Designing a minibinder against a bacterial response regulatory domain

This site on a bacterial response regulatory domain-containing protein posed a mixed chemical problem. Leucine, valine and tyrosine side chains lay among charged and polar groups, so a binder had to cover greasy surface without stripping those groups of water and leaving them unpaired.

Target sequence: MKEKILVVDDEEGIRFSFAELLKSEGYSVATADSLKNCRSIVDQENFDLIILDVGLGSENSIEAMDELKNRQPHCGIVVITGNPRVQGLVNARNRGAIDYLVKPVHRASLLYNVKKSLASQAKINQMR

Starting binder, 75 residues: SVKDELQEVLESKKEEEVKEFIKENIDELKEYAKEHSDGEITKEDFILFITIPMGKYDDTEKILRKELKEVLEEQ

Predicted starting complex, target first:
């Protein structure tokens, strides 16, 4: 079965480059340019992994993680940012992020993280 | 940046070189984390912050985490 990934990022270049790379590896990929768009998409489709961009020092995306996990309890969330903050990382981990990535994310690093994160989430799902 | 230099050393995957770099640059690594912090940083949060952006391979993260802990304890 083909794993389904949602890429949530307001930067068009990131959305398209991540989607192209992940599709080339055989994943099914959707994109969202905002939390509003993300919410719309998760209401209509189930995902195995969400790659979720967070703003500089913003808690909005991290707070949305509780909502996303409630709506899709079997879905893993990987947080990504261009301006990492120590407290943001700790908050994301405490809210159940399965991993945390700092931009720029190279091709090999993205593919490795996605494979690792999907495997980790599948293991968590088996324990339920 | 000291973080970029650490990443280059990690690519060698030689634990002795990683430990030596951390020892020589531990104050710079601490300052790097402090610049990205809104408050106090625990030892565990420091280790987490330095290690997660390196996520190329599982053994790379394990090596970095091990060497950071060892250097911090030797202080």
């Amino acid at each position: 079965m083909k794993e389904k990934i949602l890429v949530v990022d307001d930067e068009e270049g990131i959305r398209f480059s991540f989607a192209e790379l992940l599709k080339s590896e055989g994943y099914s990929v959707a994109t969202a340019d905002s939390l509003k768009n993300c919410r719309s998409i998760v209401d209509q489709e189930n995902f195995d992994l969400i790659i979720l961009d967070v703003g500089l020092g913003s808690e909005n995306s991290i707070e949305a993680m509780d909502e996303l996990k409630n709506r899709q309890p079997h879905c893993g969330i990987v947080v990504i940012t261009g301006n990492p903050r120590v407290q943001g990382l700790v908050n994301a981990r405490n809210r159940g992020a399965i991993d945390y990535l700092v931009k720029p994310v190279h091709r090999a690093s993205l593919l490795y993280n996605v494979k690792k994160s999907l495997a980790s989430q599948a293991k968590i799902n088996q324990m339920r | 940046s000291v973080k970029d230099e650490l990443q280059e050393v990690l690519e060698s995957k030689k634990e002795e070189e990683v430990k030596e770099f951390i020892k020589e640059n531990i104050d710079e690594l601490k300052e790097y984390a402090k610049e990205h912090s809104d408050g106090e940083i625990t030892k565990e949060d420091f280790i987490l912050f330095i290690t997660i952006p390196m996520g190329k391979y599982d053994d790379t993260e394990k090596i970095l985490r091990k060497e950071l802990k060892e250097v911090l304890e030797e202080q």

All structures and binding outcomes here were computed, and none was measured. Each mutant was built on the running best, initially the starting binder, and compared with it.

The first replacement was E35R in binder helix 2, where Glu35 made a backbone hydrogen bond to target Arg85. Carrying it, the binder was predicted to bind far worse, and could not be placed reliably. Repulsion from Arg85 may have contributed, but the backbone contact alone did not explain the loss.

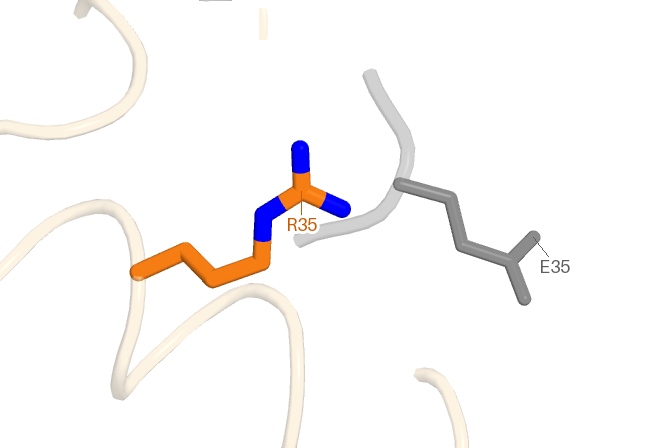
E35R is laid onto the earlier pose, with the old side chain gray and the new one orange; target residues, blue in close-ups, are too distant to be drawn. Here and below, any dashes link polar atoms that lie close in one sampled model; some don't hold up in repeat predictions, and the text doesn't count them.

H36V replaced the neighboring histidine, which rested on target Pro84 and hydrogen-bonded through its backbone to Arg85 and Val86. When it was modeled, the complex was greatly destabilized and had no dependable arrangement. A short, branched valine probably could not cover Pro84 while preserving that backbone geometry.

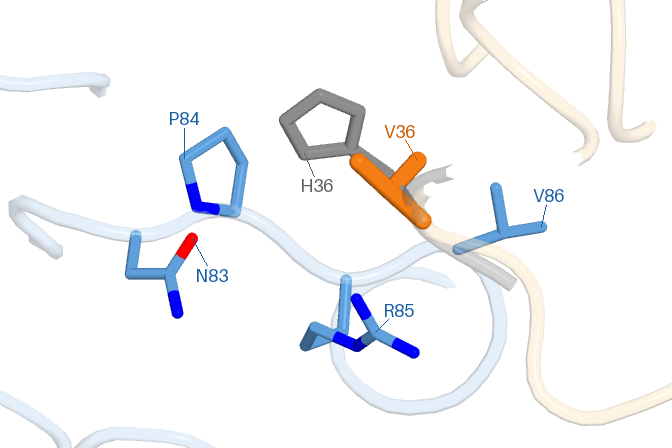
H36V is laid onto the earlier pose beside target Asn83, Pro84, Arg85 and Val86.

G55D changed a loop glycine that grazed target Tyr112. Modeling suggested that the binder retained its affinity, and the replacement was not kept. Asp55 only brushed target His106. Binder Lys56 gained a salt bridge to target Asp99 while binder Asp58 lost a hydrogen bond to Tyr112, perhaps an even trade.

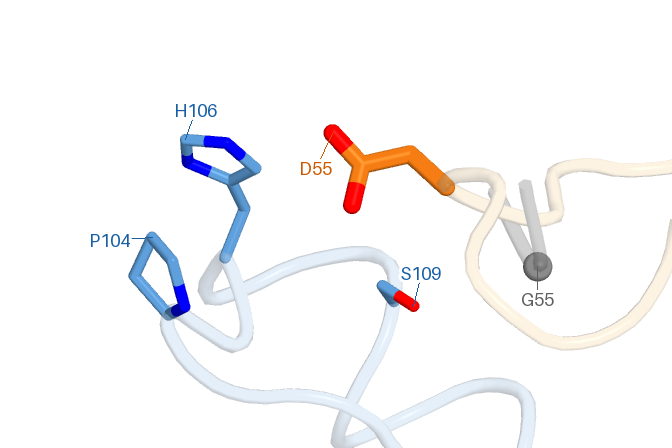
G55D is shown near target Pro104, His106 and Ser109, with the old binder laid onto the new pose.

In helix 3, I52T replaced an isoleucine lying against target Leu89 and Tyr100. With it, the binder was predicted to bind better, and became the running best. Thr52 held only Leu89, and binder Pro53 left target Val102. However, binder Met54 now touched Tyr100 and paired backbones with Val102, and binder Leu48 reached target Val90. The smaller side chain may have let the helix settle differently.

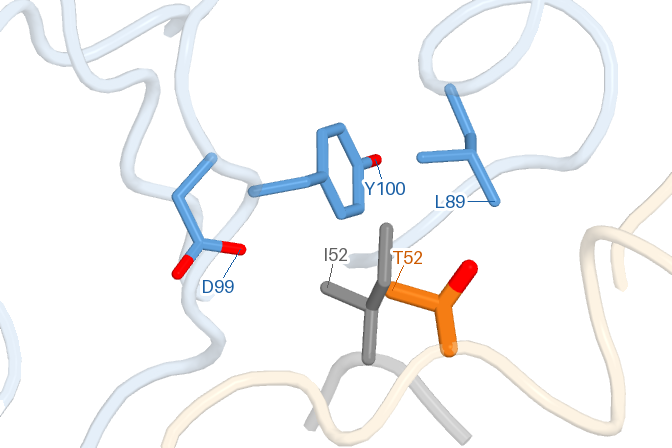
I52T is shown with target Leu89, Asp99 and Tyr100.

M54L exchanged that methionine, which touched target Tyr100 and Val102 and shared a backbone hydrogen bond with the latter. The modeled complex was destabilized. Leu54 made no lasting contact, possibly because it lacked methionine's reach and flexibility.

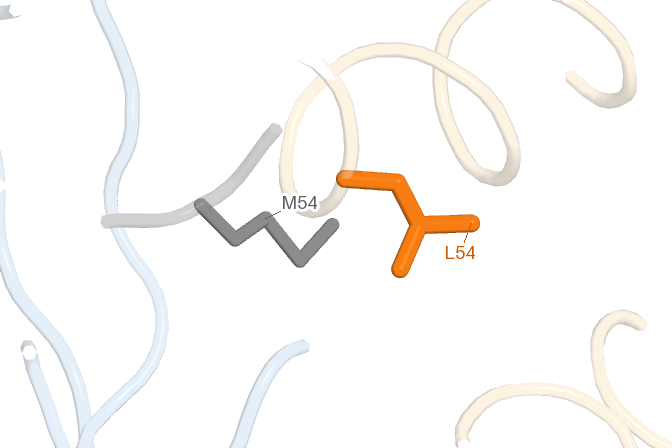
M54L is shown with the old binder laid onto the new pose and no target residue near enough to draw.

The next mutant combined A33D, E35Y and L48P. Ala33 skimmed target Val86, the Glu35 backbone bonded to target Arg85, and Leu48 covered target Leu89, Val90 and Arg93. Modeling suggested a large loss of affinity, with no trustworthy pose. Proline may have disrupted helix 3, although the replacements' effects could not be separated.

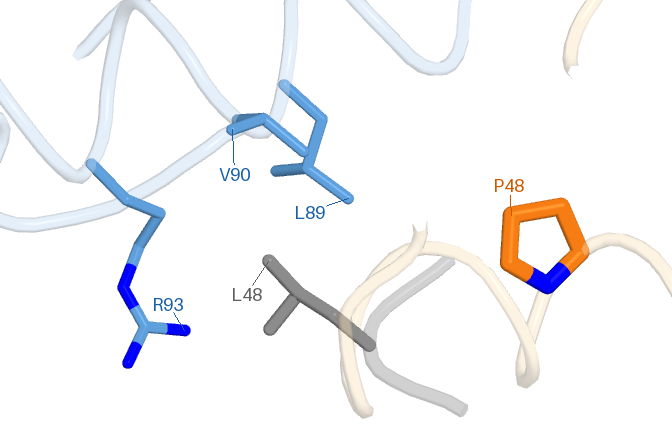
L48P is laid onto the earlier pose beside target Leu89, Val90 and Arg93.

S37T added a methyl group to a loop serine that touched target Val86 and hydrogen-bonded to Gln87 and, through its backbone, to Arg85. Carrying it, the binder was predicted to bind far worse. Thr37 kept all those contacts, so they did not explain the result.

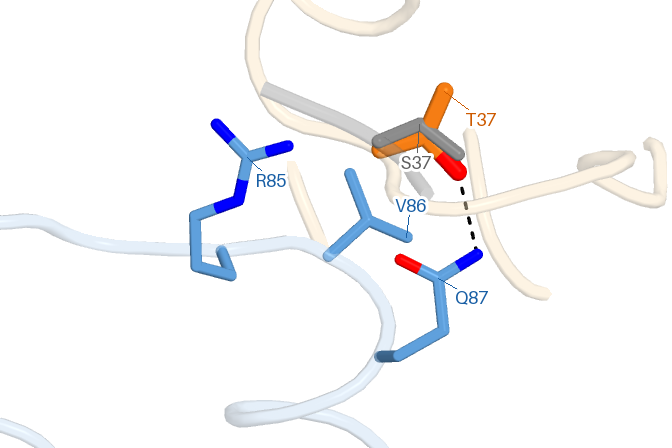
S37T is shown with target Arg85, Val86 and Gln87.

P53M, K56P and E61R came together. In the running best, Pro53 in helix 3 and Glu61 in helix 4 had no stable contacts, while loop residue Lys56 brushed target Ser109, Tyr112 and Asn113. When this mutant was modeled, the complex was stabilized, and all three were carried forward with I52T. Met53 lay against target Pro84, Tyr100 and Val102, Pro56 grazed Tyr112, and Arg61 formed a salt bridge with target Asp99. Binder Asp58 gained a backbone hydrogen bond to Tyr112, while binder Met54 lost its Tyr100 contact and its bond to Val102. Both the nonpolar burial and the charge pair plausibly helped.

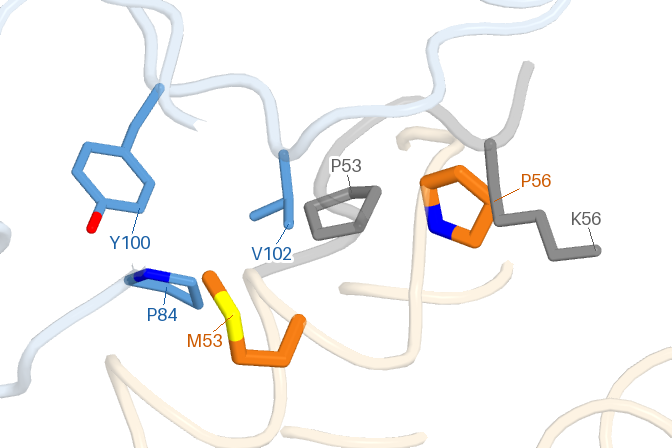
P53M and K56P are shown with target Pro84, Tyr100 and Val102, the old binder laid onto the new pose.

S37P, D38E and F49L followed. Ser37 engaged target Arg85 through Gln87, Asp38 made a salt bridge to Arg85 and a backbone hydrogen bond to Gln87, and Phe49 in helix 3 covered target Pro84, Arg85, Val86 and Leu89. Modeling suggested that the binder lost much of its affinity, and its position became uncertain. A distorted loop, the missing ring or both could have been responsible.

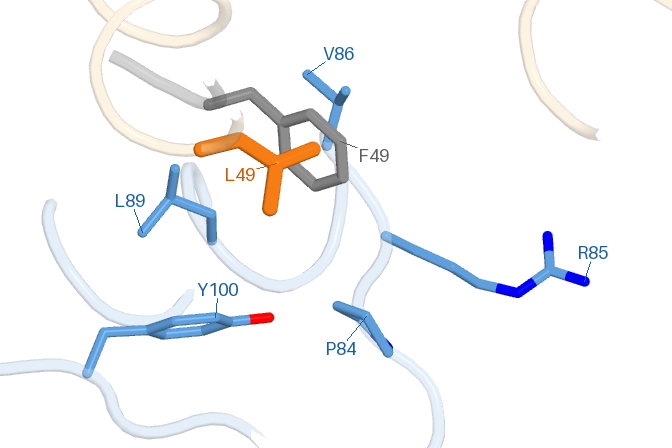
F49L is shown with target Pro84, Arg85, Val86, Leu89 and Tyr100.

E35M put a neutral side chain on the residue whose backbone bonded to target Arg85. With it, the binder was predicted to bind far worse and found no convincing placement. Added positive charge therefore could not be the whole problem at this position. Arginine, tyrosine and methionine all removed a carboxylate, which may have attracted Arg85 from a distance or steadied helix 2.

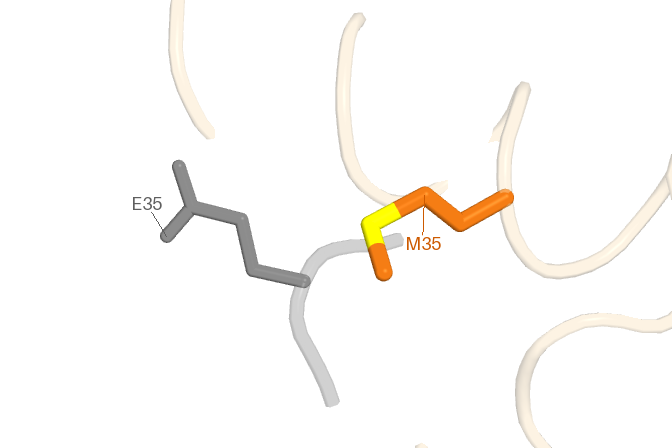
E35M is laid onto the earlier pose, with no target residue near enough to draw.

Another mutant joined H36W, I41F and F49Q. His36 met target Pro84 and Val86, loop residue Ile41 leaned on Val86, and Phe49 spanned target Pro84 through Val86 and Leu89. When these were modeled, the complex was strongly destabilized. Trp36 kept the histidine's contacts and added target Asn83, but Phe41 hardly reached Val86. Gln49 touched Val86 and Leu89 and hydrogen-bonded to the Pro84 backbone. Poorer nonpolar packing here may have outweighed new contacts made by binder Pro56 and Asp58.

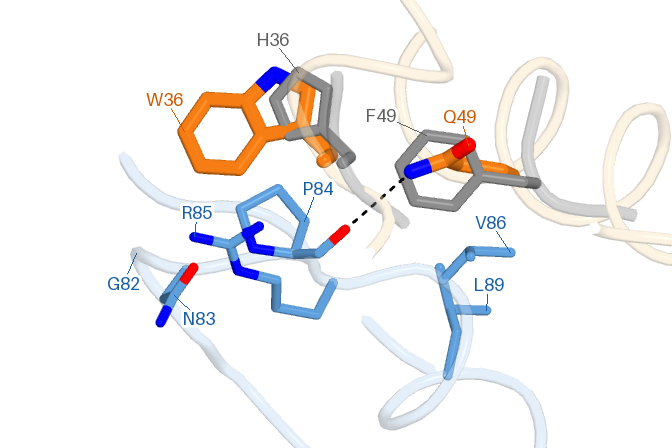
F49Q and H36W are shown with target Gly82 through Val86 and Leu89.

Q7I altered a helix 1 glutamine with no persistent target contact. Modeling suggested that the binder gained affinity, and it became the running best. Ile7 also stayed off the target, but binder Pro56 now pressed on target Ser109 and Tyr112 and made a backbone hydrogen bond to Lys116. The effect was presumably indirect, perhaps through the binder's fold.

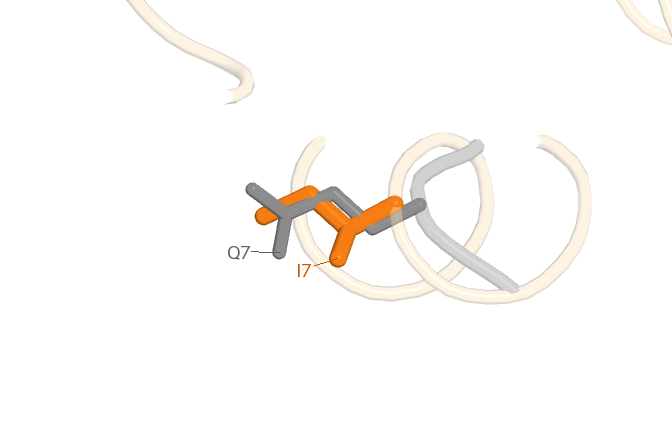
Q7I is shown with no target residue near enough to draw.

R61E restored glutamate where arginine paired with target Asp99 and sat near the like-charged target Lys116. Carrying it, the binder was predicted to bind far worse. Glu61 paired with Lys116 instead, and binder Tyr57 gained packing against target Leu101 and Ser109. However, binder His36, Met53 and Pro56 lost target Pro84, Tyr100 and Ser109, respectively. The bridge to Asp99 probably helped position the wider interface.

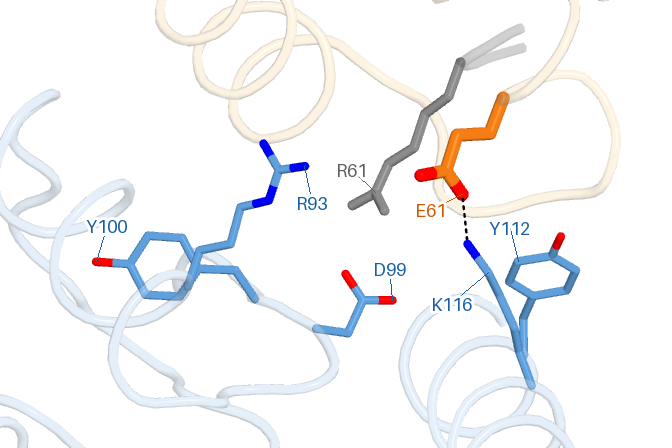
R61E is shown with target Arg93, Asp99, Tyr100, Tyr112 and Lys116.

L48F enlarged the leucine resting on target Leu89 and Arg93. When it was modeled, the complex was about as stable as before, so leucine stayed. Phe48 added target Val90 and Tyr100, but binder Phe49 lost target Arg85 and binder Met53 lost Tyr100. The ring seemed to gain contacts at its neighbors' expense.

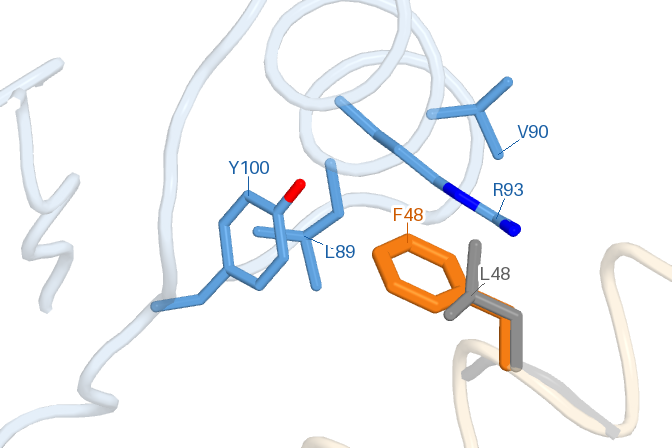
L48F is shown with target Leu89, Val90, Arg93 and Tyr100.

S37T was then tried on the newer running best, where serine still engaged target Arg85, Val86 and Gln87. Modeling suggested a steep loss of affinity. This time binder Thr37 and Asp38 both lost their hydrogen bonds to Gln87, and binder Pro56 came off target Ser109 and Tyr112. Branching may have strained the loop in both backgrounds, even where contacts survived.

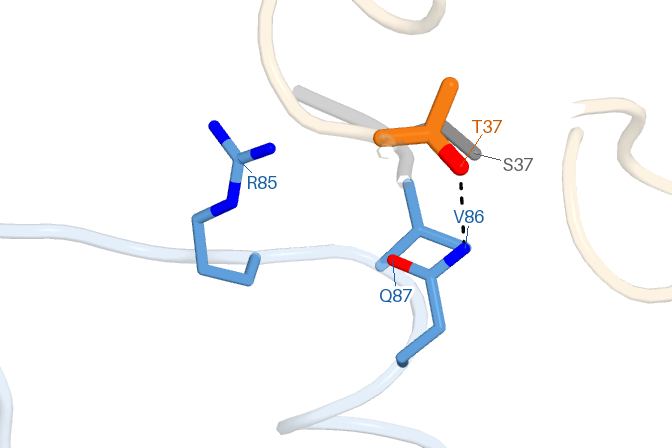
S37T is shown beside target Arg85, Val86 and Gln87.

F49L, P56Y and Y57I were made together. Phe49 covered target Arg85, Val86 and Leu89, Pro56 engaged target Ser109, Tyr112 and Lys116, and Tyr57 hydrogen-bonded to Ser109 and lay against Tyr112. Carrying these, the binder was predicted to bind far worse. Leu49 lost Arg85, Tyr56 touched and bonded to Ser109 alone, and Ile57 kept only Tyr112. Binder Met53 also left target Tyr100, and binder Asp58 lost its bond to Tyr112. These losses probably added up, with no single replacement isolated as the cause.

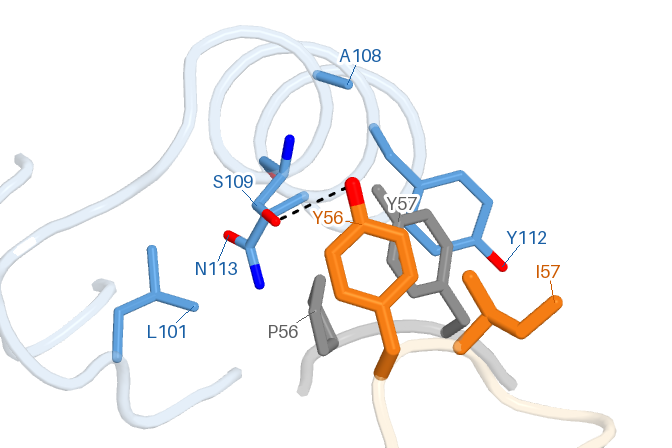
P56Y and Y57I are shown with target Leu101, Ala108, Ser109, Tyr112 and Asn113.

The best design overall carried Q7I, I52T, P53M, K56P and E61R. It was predicted to bind far better than the start, with a confidently modeled interface.

Final sequence: SVKDELIEVLESKKEEEVKEFIKENIDELKEYAKEHSDGEITKEDFILFITTMMGPYDDTRKILRKELKEVLEEQ

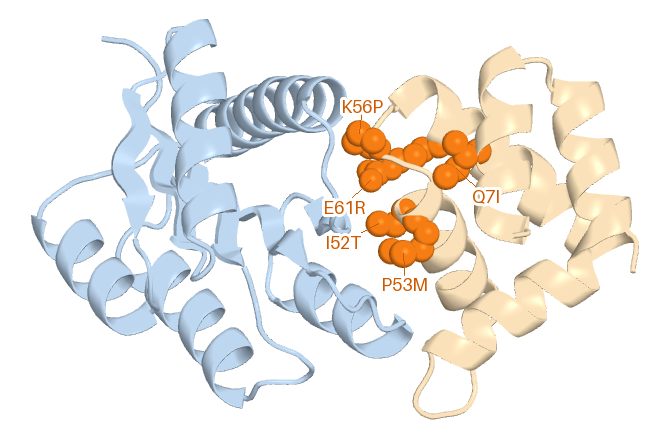
The final complex is shown with the target pale blue, the binder pale orange and side chains differing from the start as orange spheres.

Against the target stretch from Pro84 to Gln87, the predictions favored keeping binder Glu35, His36, Ser37 and Asp38, with their backbone hydrogen bonds, acidic ends and small, unbranched residue at 37. On the target's nonpolar surface around Val86, Leu89, Tyr100 and Val102, they favored leucine or phenylalanine at binder position 48, compact Thr52 and flexible Met53, with methionine preferred over leucine at 54. Aromatic Phe49 looked important too, though it was never replaced alone.

Farther along, the predictions favored binder Arg61 paired with target Asp99, and binder Pro56, Tyr57 and Asp58 against target Ser109, Tyr112 and Lys116. They also favored nonpolar binder Ile7, outside the interface. The predictions argued against removing the acid at binder position 35, placing valine at 36 or threonine at 37, and reversing the charge at 61. Extra contacts from a larger side chain, as at 48, were not enough to raise the predicted affinity.